Designing a nanobody against malonyl-[acyl-carrier protein] O-methyltransferase

A tryptophan on a beta strand is the landmark of this site on bacterial malonyl-[acyl-carrier protein] O-methyltransferase. Beside it lies a helix bearing leucines, glutamates and arginines. The binder is a 117-residue nanobody, numbered sequentially along its chain. Nothing here is measured in a lab: every structure is computed, and every outcome reflects how a prediction rates the interface.

Target sequence: MVHERFQAVDKAQLARRFGAAARHYDAHARFQQEVGLALLERMPDRQVGTDLTVSGLDLGCGTGFFLLALAGRCNDLTGLDLAPGMLAQAALRGSGARLLCGDAEQLPFADETFDWVFSSLALQWCERPAQAFAELHRVLKPDGRLLFSTLLAESLWQLREAWRTVDECDHVNRFLSLPQLQHAIAAGGFAAPALESLTWSLGYPELNGLLRDLKGIGASQVNDERHTGLSSRQRLLRLSQAYEAHRQPDGLLAASYQVCLGQLIRR

Starting nanobody: QVQLVESGGGLVQPGGSLRLSCAASRSLRFFALFGWYRQAPGKERESVASHFLRSATTYADSVKGRFTISRDNAKNTVYLQMNSLKPEDTAVYYCTTMDKDSFESSWGQGTQVTVSS

In silico complex, binder last:
Amino acid sequence: MVHERFQAVDKAQLARRFGAAARHYDAHARFQQEVGLALLERMPDRQVGTDLTVSGLDLGCGTGFFLLALAGRCNDLTGLDLAPGMLAQAALRGSGARLLCGDAEQLPFADETFDWVFSSLALQWCERPAQAFAELHRVLKPDGRLLFSTLLAESLWQLREAWRTVDECDHVNRFLSLPQLQHAIAAGGFAAPALESLTWSLGYPELNGLLRDLKGIGASQVNDERHTGLSSRQRLLRLSQAYEAHRQPDGLLAASYQVCLGQLIRR
Amino acid sequence: QVQLVESGGGLVQPGGSLRLSCAASRSLRFFALFGWYRQAPGKERESVASHFLRSATTYADSVKGRFTISRDNAKNTVYLQMNSLKPEDTAVYYCTTMDKDSFESSWGQGTQVTVSS
Repeated sequence: MVHERFQAVDKAQLARRFGAAARHYDAHARFQQEVGLALLERMPDRQVGTDLTVSGLDLGCGTGFFLLALAGRCNDLTGLDLAPGMLAQAALRGSGARLLCGDAEQLPFADETFDWVFSSLALQWCERPAQAFAELHRVLKPDGRLLFSTLLAESLWQLREAWRTVDECDHVNRFLSLPQLQHAIAAGGFAAPALESLTWSLGYPELNGLLRDLKGIGASQVNDERHTGLSSRQRLLRLSQAYEAHRQPDGLLAASYQVCLGQLIRR
Repeated sequence: QVQLVESGGGLVQPGGSLRLSCAASRSLRFFALFGWYRQAPGKERESVASHFLRSATTYADSVKGRFTISRDNAKNTVYLQMNSLKPEDTAVYYCTTMDKDSFESSWGQGTQVTVSS
């Protein structure tokens, strides 16, 4: 008797949760996909007419969204991510890539292993950017290339501005400025980086969609020492009210991401 | 297999305008992005403009404010409006698309743009 009632209640609740998730999921996925597509478009095609083994790395591969495309640009593809659950999903892509769990600041590879490394929206989460670039320099072959994208300090300025009206805490993860990124690249051993800065503007129907996307893009809010569950509904209400200043004529809340696309060559 | 046919190139004086067209053999909704690249003699091919489905566009700094990428979904056509043309804009211009599912790129044969007095 009890079991049948329990089942009926869960179905109605599942339908509501499923509908809400579907409305907010697309903006975050599209941004990540678009940045990776921009980076992929800048990647040279595999050299025609060579029998040489070309080894590639997808650093921060996540669920492996790009693995099939990257498999067309090398003979030996490796994907690396910190999250085992992401790699389980990546394995379902059928790319033939070797999948490893690891940290960009201490790569589990020998010196001079890869002809290229592809890394889209992953390096901004490193605690020591210079160390990550030093490791990338180490694992690249001579004349090997790193193609990467990362977030710059001007990203999410609307959210930073809104939080400053609520309290004095730092709720948005700090990204490197372009000069700080250039310094980290140089400290990692790369000379003469080719860097582009591009701005993506995303629109959200409501603030909760943005906050969920930030959690999904990276654990940057988890890096905040204040994540111990010390939440206030009044603080979130005040944040939502402050963020209304960024609502556009089309009815969407604006959020800006400043993205650096970079190509580095190990000499 | 997608075919892309560029048109609208030609000879133009500095300060002039041209509109390039790229007709695709399938609906534009099946592509993740549309792009224009150019290659000047003796130089590497460079990105000029990119348009992502349902998103903003990006432009190379050298053409920002002068060039505009656009599309006509009913005609399966992508455009590059080029205004205030300079001699350094002289190049072969290529249309490109990327399939949204396979991420395979397709390229047109190119159209010559020459800016000279």

All mutations are in the nanobody. Each variant is built on and compared with the baseline, the best design so far. At first this is the starting nanobody, which has no reliably predicted position on the target.

What does Phe52Arg/Phe103Leu do?

Result: The variant is a poorer predicted binder. CDR2 trades an aromatic ring for a positive charge and CDR3 trades one for a smaller hydrophobic group. Neither design docks reliably, so contacts cannot explain the drop.

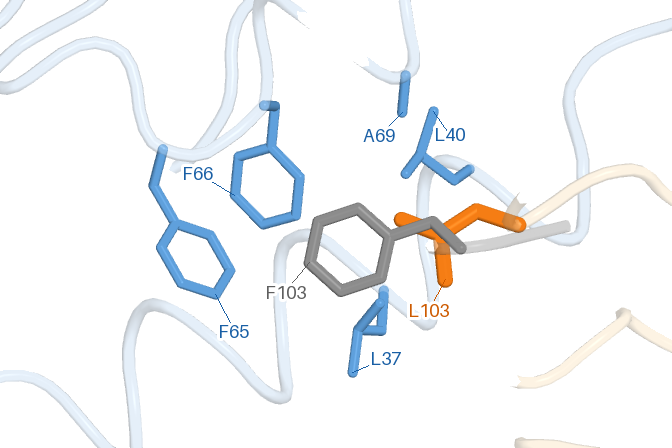
Phe103Leu near target Leu37, Leu40 and Ala69, with the old side chain gray, the new one orange and target residues blue. These views use one predicted model apiece and draw its polar contacts as dashes; a bond that most other predictions lack is treated as absent in the text.

How does Ser55Val, in CDR2, fare?

Result: Predicted affinity decreases. A branched hydrophobic side chain replaces a small polar one, and the placement stays too uncertain to show why that hurts.

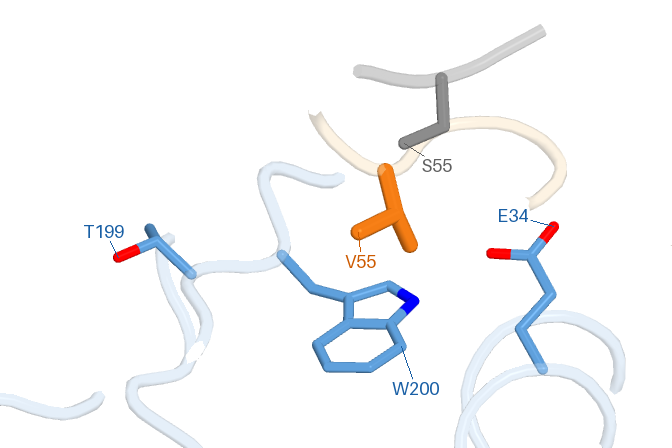
Ser55Val with target Glu34, Thr199 and Trp200.

What about Ser55Met/Phe103Asn?

Result: The modelled interface deteriorates. CDR2 gains hydrophobic surface and CDR3 loses some, with no dependable contacts before or after.

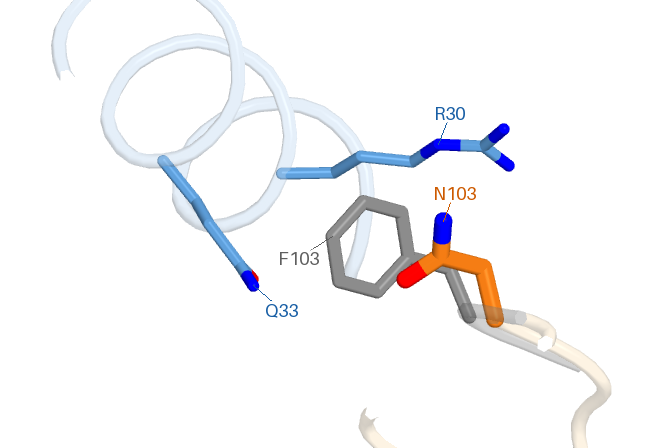
Phe103Asn with target Arg30 and Gln33.

What follows from Leu33Met/Leu53Ile/Ser55Asp/Met98Leu?

Result: Predicted affinity is about the same, and the baseline stays. Contacts do emerge: Met33 in CDR1 rests against target Leu37, Ala38 and Glu41, and Leu98 in CDR3 also meets Leu37. Ile53 and Asp55 make no consistent contact.

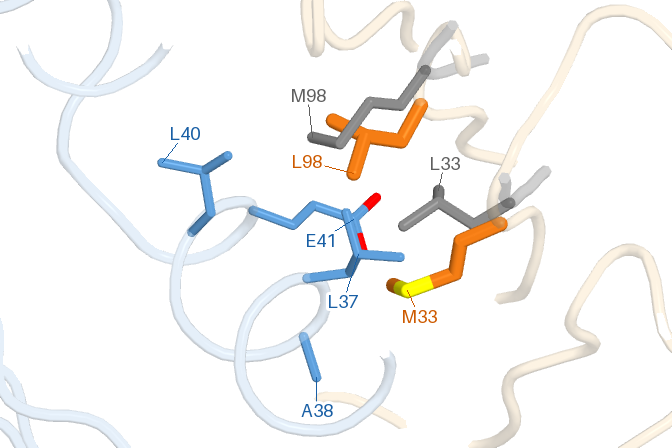
Leu33Met and Met98Leu with target Leu37, Ala38, Leu40 and Glu41.

How does Leu33Asn/Ser50Asn/Ser55Val/Thr58Val compare?

Result: This variant is expected to be a weaker binder. It finds no settled position, and the effects of its CDR1 and CDR2 mutations cannot be separated.

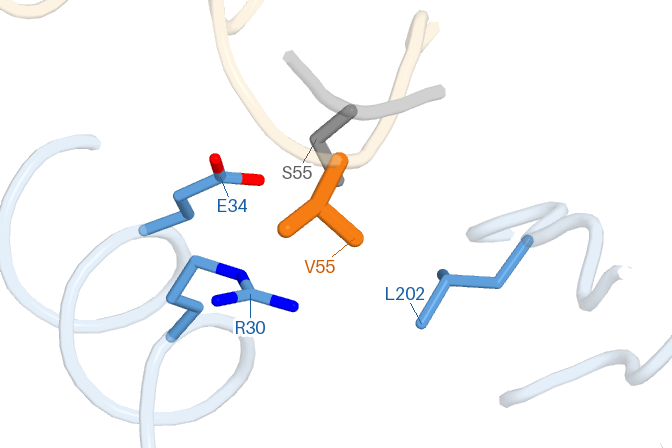
Ser55Val with target Arg30, Glu34 and Leu202.

What happens with Met98Gln/Phe103Tyr?

Result: Predicted affinity decreases. Both mutations make CDR3 more polar, which may be unfavorable, though there is no trustworthy complex to confirm it.

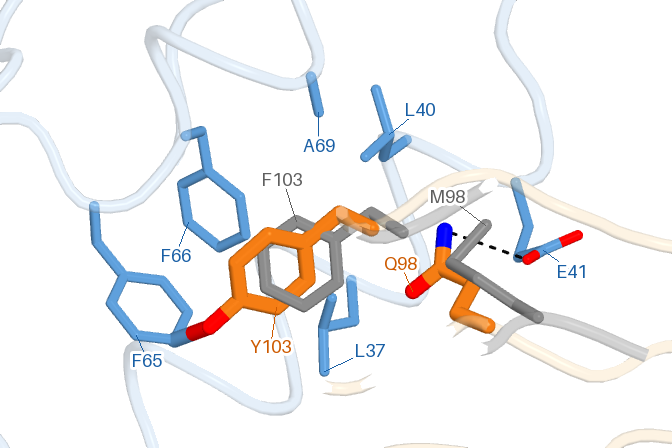
Phe103Tyr and Met98Gln with target Leu37, Leu40, Glu41 and Ala69.

And with Phe52Ile/Arg54Gly/Ser55Gly/Phe103Arg?

Result: The modelled interface deteriorates. Two aromatic rings go, and paired glycines probably loosen CDR2, but the docking is again too uncertain to supply a cause.

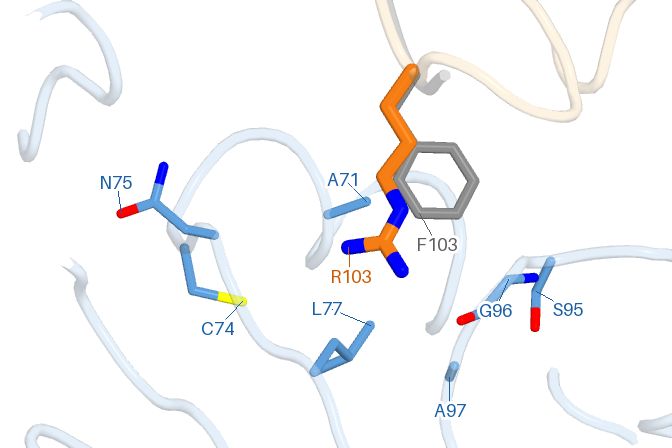
Phe103Arg with target Cys74, Asn75 and Leu77.

What does Ser55Asn do?

Result: The variant is a better predicted binder and becomes the baseline. The nanobody now takes a defined position, yet Asn55 has no lasting contact with the target. The benefit may be indirect, perhaps through the shape of CDR2, since asparagine suits tight turns.

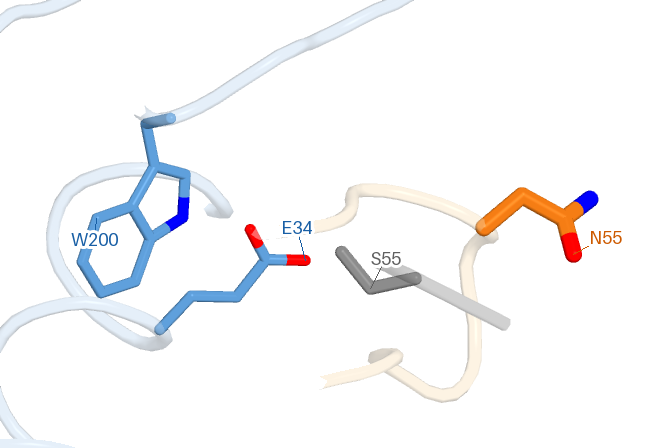
Ser55Asn with target Glu34 and Trp200.

How does Leu33Glu fare?

Result: Predicted affinity decreases sharply. Leu33 lies against target Leu37 in the baseline, whereas the variant has no reliable placement. A likely reason is that glutamate gives up this hydrophobic contact while bringing a negative charge near target Glu41.

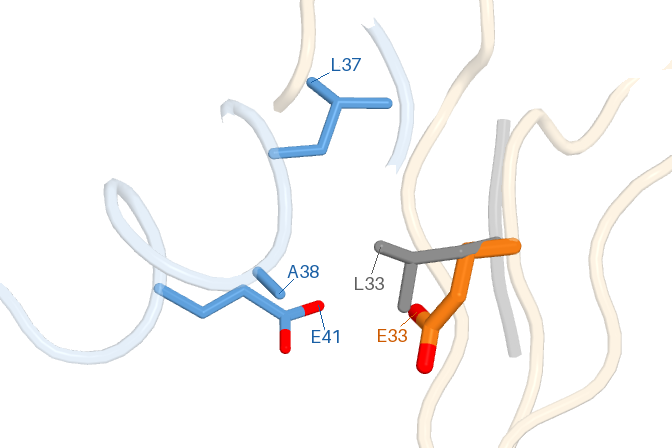
Leu33Glu with target Leu37, Ala38 and Glu41.

What about Leu33Tyr/Thr96Tyr?

Result: A much weaker binder is expected. In the baseline, Leu33 meets target Leu37 and Thr96 in CDR3 grazes target Glu41. With two tyrosines the defined position is lost. The rings may crowd the helix, though either one could be responsible.

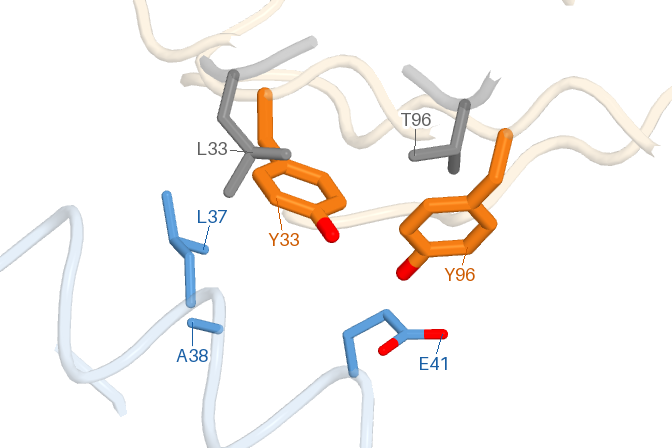
Leu33Tyr and Thr96Tyr with target Leu37, Ala38 and Glu41.

What is the effect of Arg54Ser?

Result: The modelled interface improves, and Ser54 is carried forward. Arg54 in CDR2 presses against target Arg30, putting two positive charges close together. Serine still touches Arg30 and adds a hydrogen bond to target Glu34. Relief from repulsion and the new bond probably both contribute.

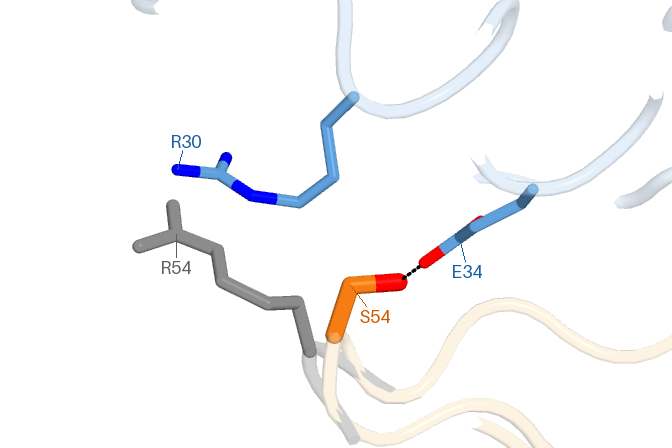
Arg54Ser with target Arg30 and Glu34.

What does Phe52Lys do?

Result: The variant is a far poorer predicted binder. Phe52 nestles against target Glu34 and Trp200, and with lysine the nanobody no longer docks reliably. Lysine could in principle pair with the glutamate, so the loss suggests that the ring's broad nonpolar surface matters more here.

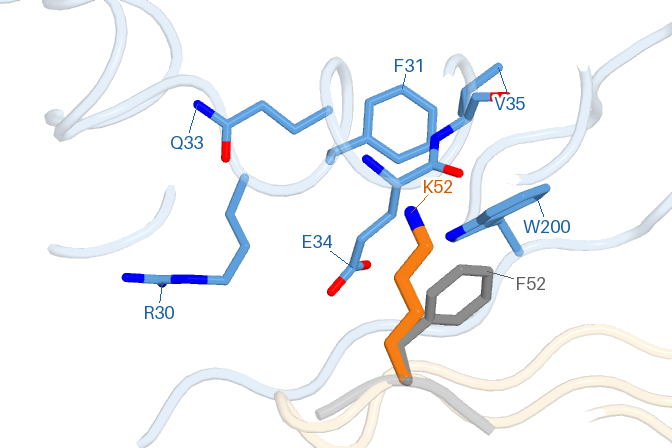
Phe52Lys with target Arg30, Glu34 and Trp200.

How does Phe34Met/Ser54Asp/Asn55Gly/Thr58Ile compare?

Result: The modelled interface deteriorates greatly. In the baseline, Ser54 hydrogen-bonds to target Glu34 and Thr58 leans on target Trp200, while the nanobody's Phe34 and Asn55 make no regular contact. The variant has no settled position. Asp54 may repel Glu34, and removing Asn55 may undo its benefit, but no mutation is isolated.

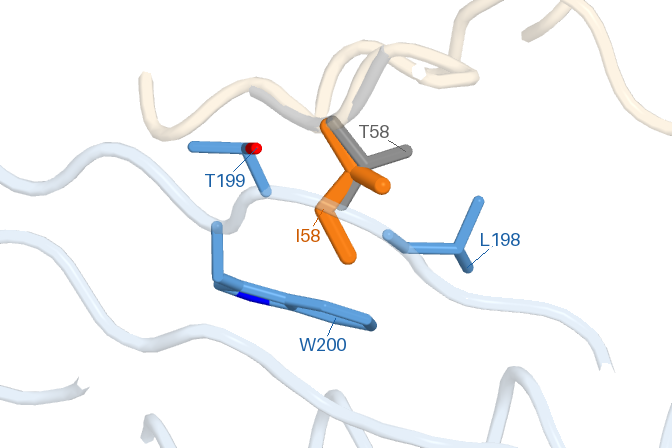
Thr58Ile with target Leu198, Thr199 and Trp200.

What follows from Ala56Thr/Thr58Val?

Result: Predicted affinity increases greatly, and both CDR2 mutations join the baseline. Ala56 only brushes target Glu34, Trp200 and Ser201, whereas Thr56 hydrogen-bonds to Glu34. Val58 keeps Thr58's contact with Trp200 and adds target Leu198. Elsewhere, the nanobody's Met98 gains contact with target Leu40.

The pair seems to put a hydroxyl beside an acid and a methyl beside hydrophobic neighbors, though the credit cannot be divided. Val58 also appears in an earlier, poorer variant, so it is no guarantee.

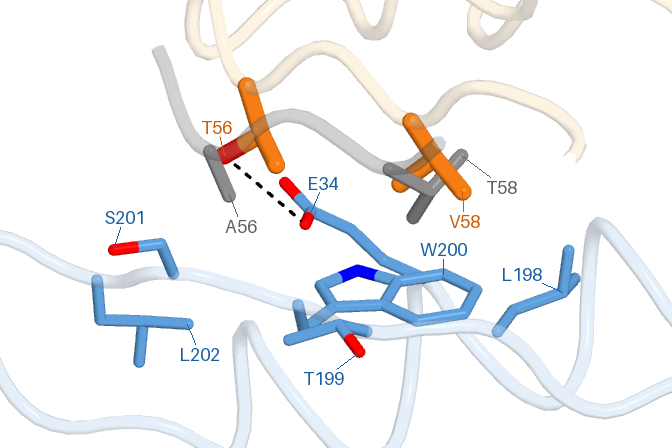
Thr58Val and Ala56Thr with target Glu34, Leu198 and Trp200.

What happens with Leu33Arg/Phe34Met/Tyr59Arg/Ser105Val?

Result: The variant is expected to be a stronger binder, and all four mutations are kept. Leu33's contacts with target Leu37 and Glu41 give way to a salt bridge from Arg33 to Glu41. Val105 in CDR3 sits against Glu41, which Ser105 hardly reaches. Tyr59 in CDR2 skims target Leu198, while Arg59 forms a backbone-to-backbone hydrogen bond with target Thr199. Position 34 of the nanobody still has no stable contact.

The nanobody's Thr57 and Asp61 gain backbone bonds to target Ser201 and Ser197, suggesting strand-to-strand pairing, and Thr56 reaches target Leu202. These gains apparently outweigh the loss of hydrogen bonds from Ser47 to target Arg42 and from Thr96 to Glu41, and of Met98's contact with Leu40. No single mutation can be credited.

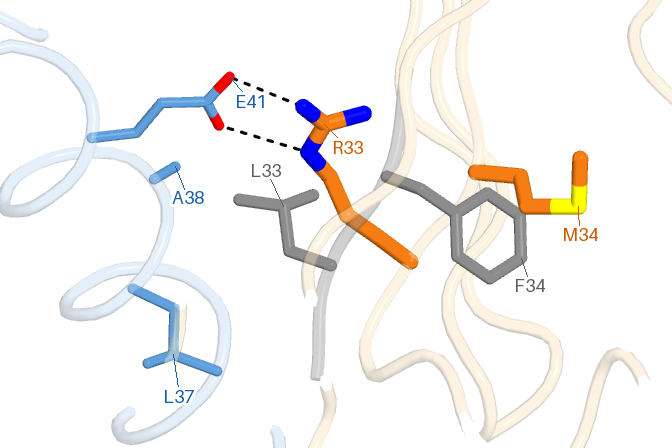
Leu33Arg and Phe34Met with target Leu37, Ala38 and Glu41.

The best design overall is this variant, Leu33Arg/Phe34Met/Arg54Ser/Ser55Asn/Ala56Thr/Thr58Val/Tyr59Arg/Ser105Val. It has a confidently modelled interface and is a far better predicted binder than the start.

Final nanobody: QVQLVESGGGLVQPGGSLRLSCAASRSLRFFARMGWYRQAPGKERESVASHFLSNTTVRADSVKGRFTISRDNAKNTVYLQMNSLKPEDTAVYYCTTMDKDSFEVSWGQGTQVTVSS

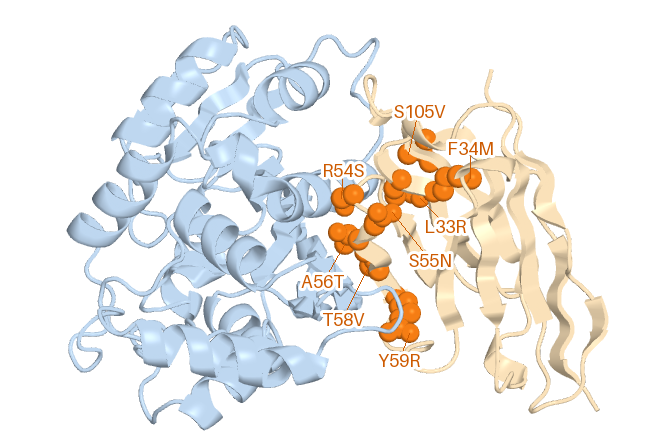
The whole final complex, with the target pale blue, the nanobody pale orange and side chains that differ from the start as orange spheres.

What does this target want from a binder?

Along the target's strand, the predictions favor hydrophobic cover for Trp200, from the nanobody's aromatic Phe52 and compact Val58, together with backbone hydrogen bonds from positions 57, 59 and 61. At target Glu34 they favor small hydroxyl side chains, Ser54 and Thr56, supported by asparagine at 55 despite its lack of direct contact.

Further along the helix, target Glu41 takes a salt bridge from Arg33, a hydrogen bond from framework Tyr37 and packing from Val105. Hydrophobic Met98 and Phe103 cover target Leu37, and Phe103 also reaches Leu40 and Ala69.

The clearest things to avoid are glutamate at 33 near target Glu41, arginine at 54 beside target Arg30, and lysine in place of Phe52. With less certainty, the predictions also disfavor tyrosines at 33 and 96 together, hydrophobic residues at 55, and polar replacements at 98 and 103.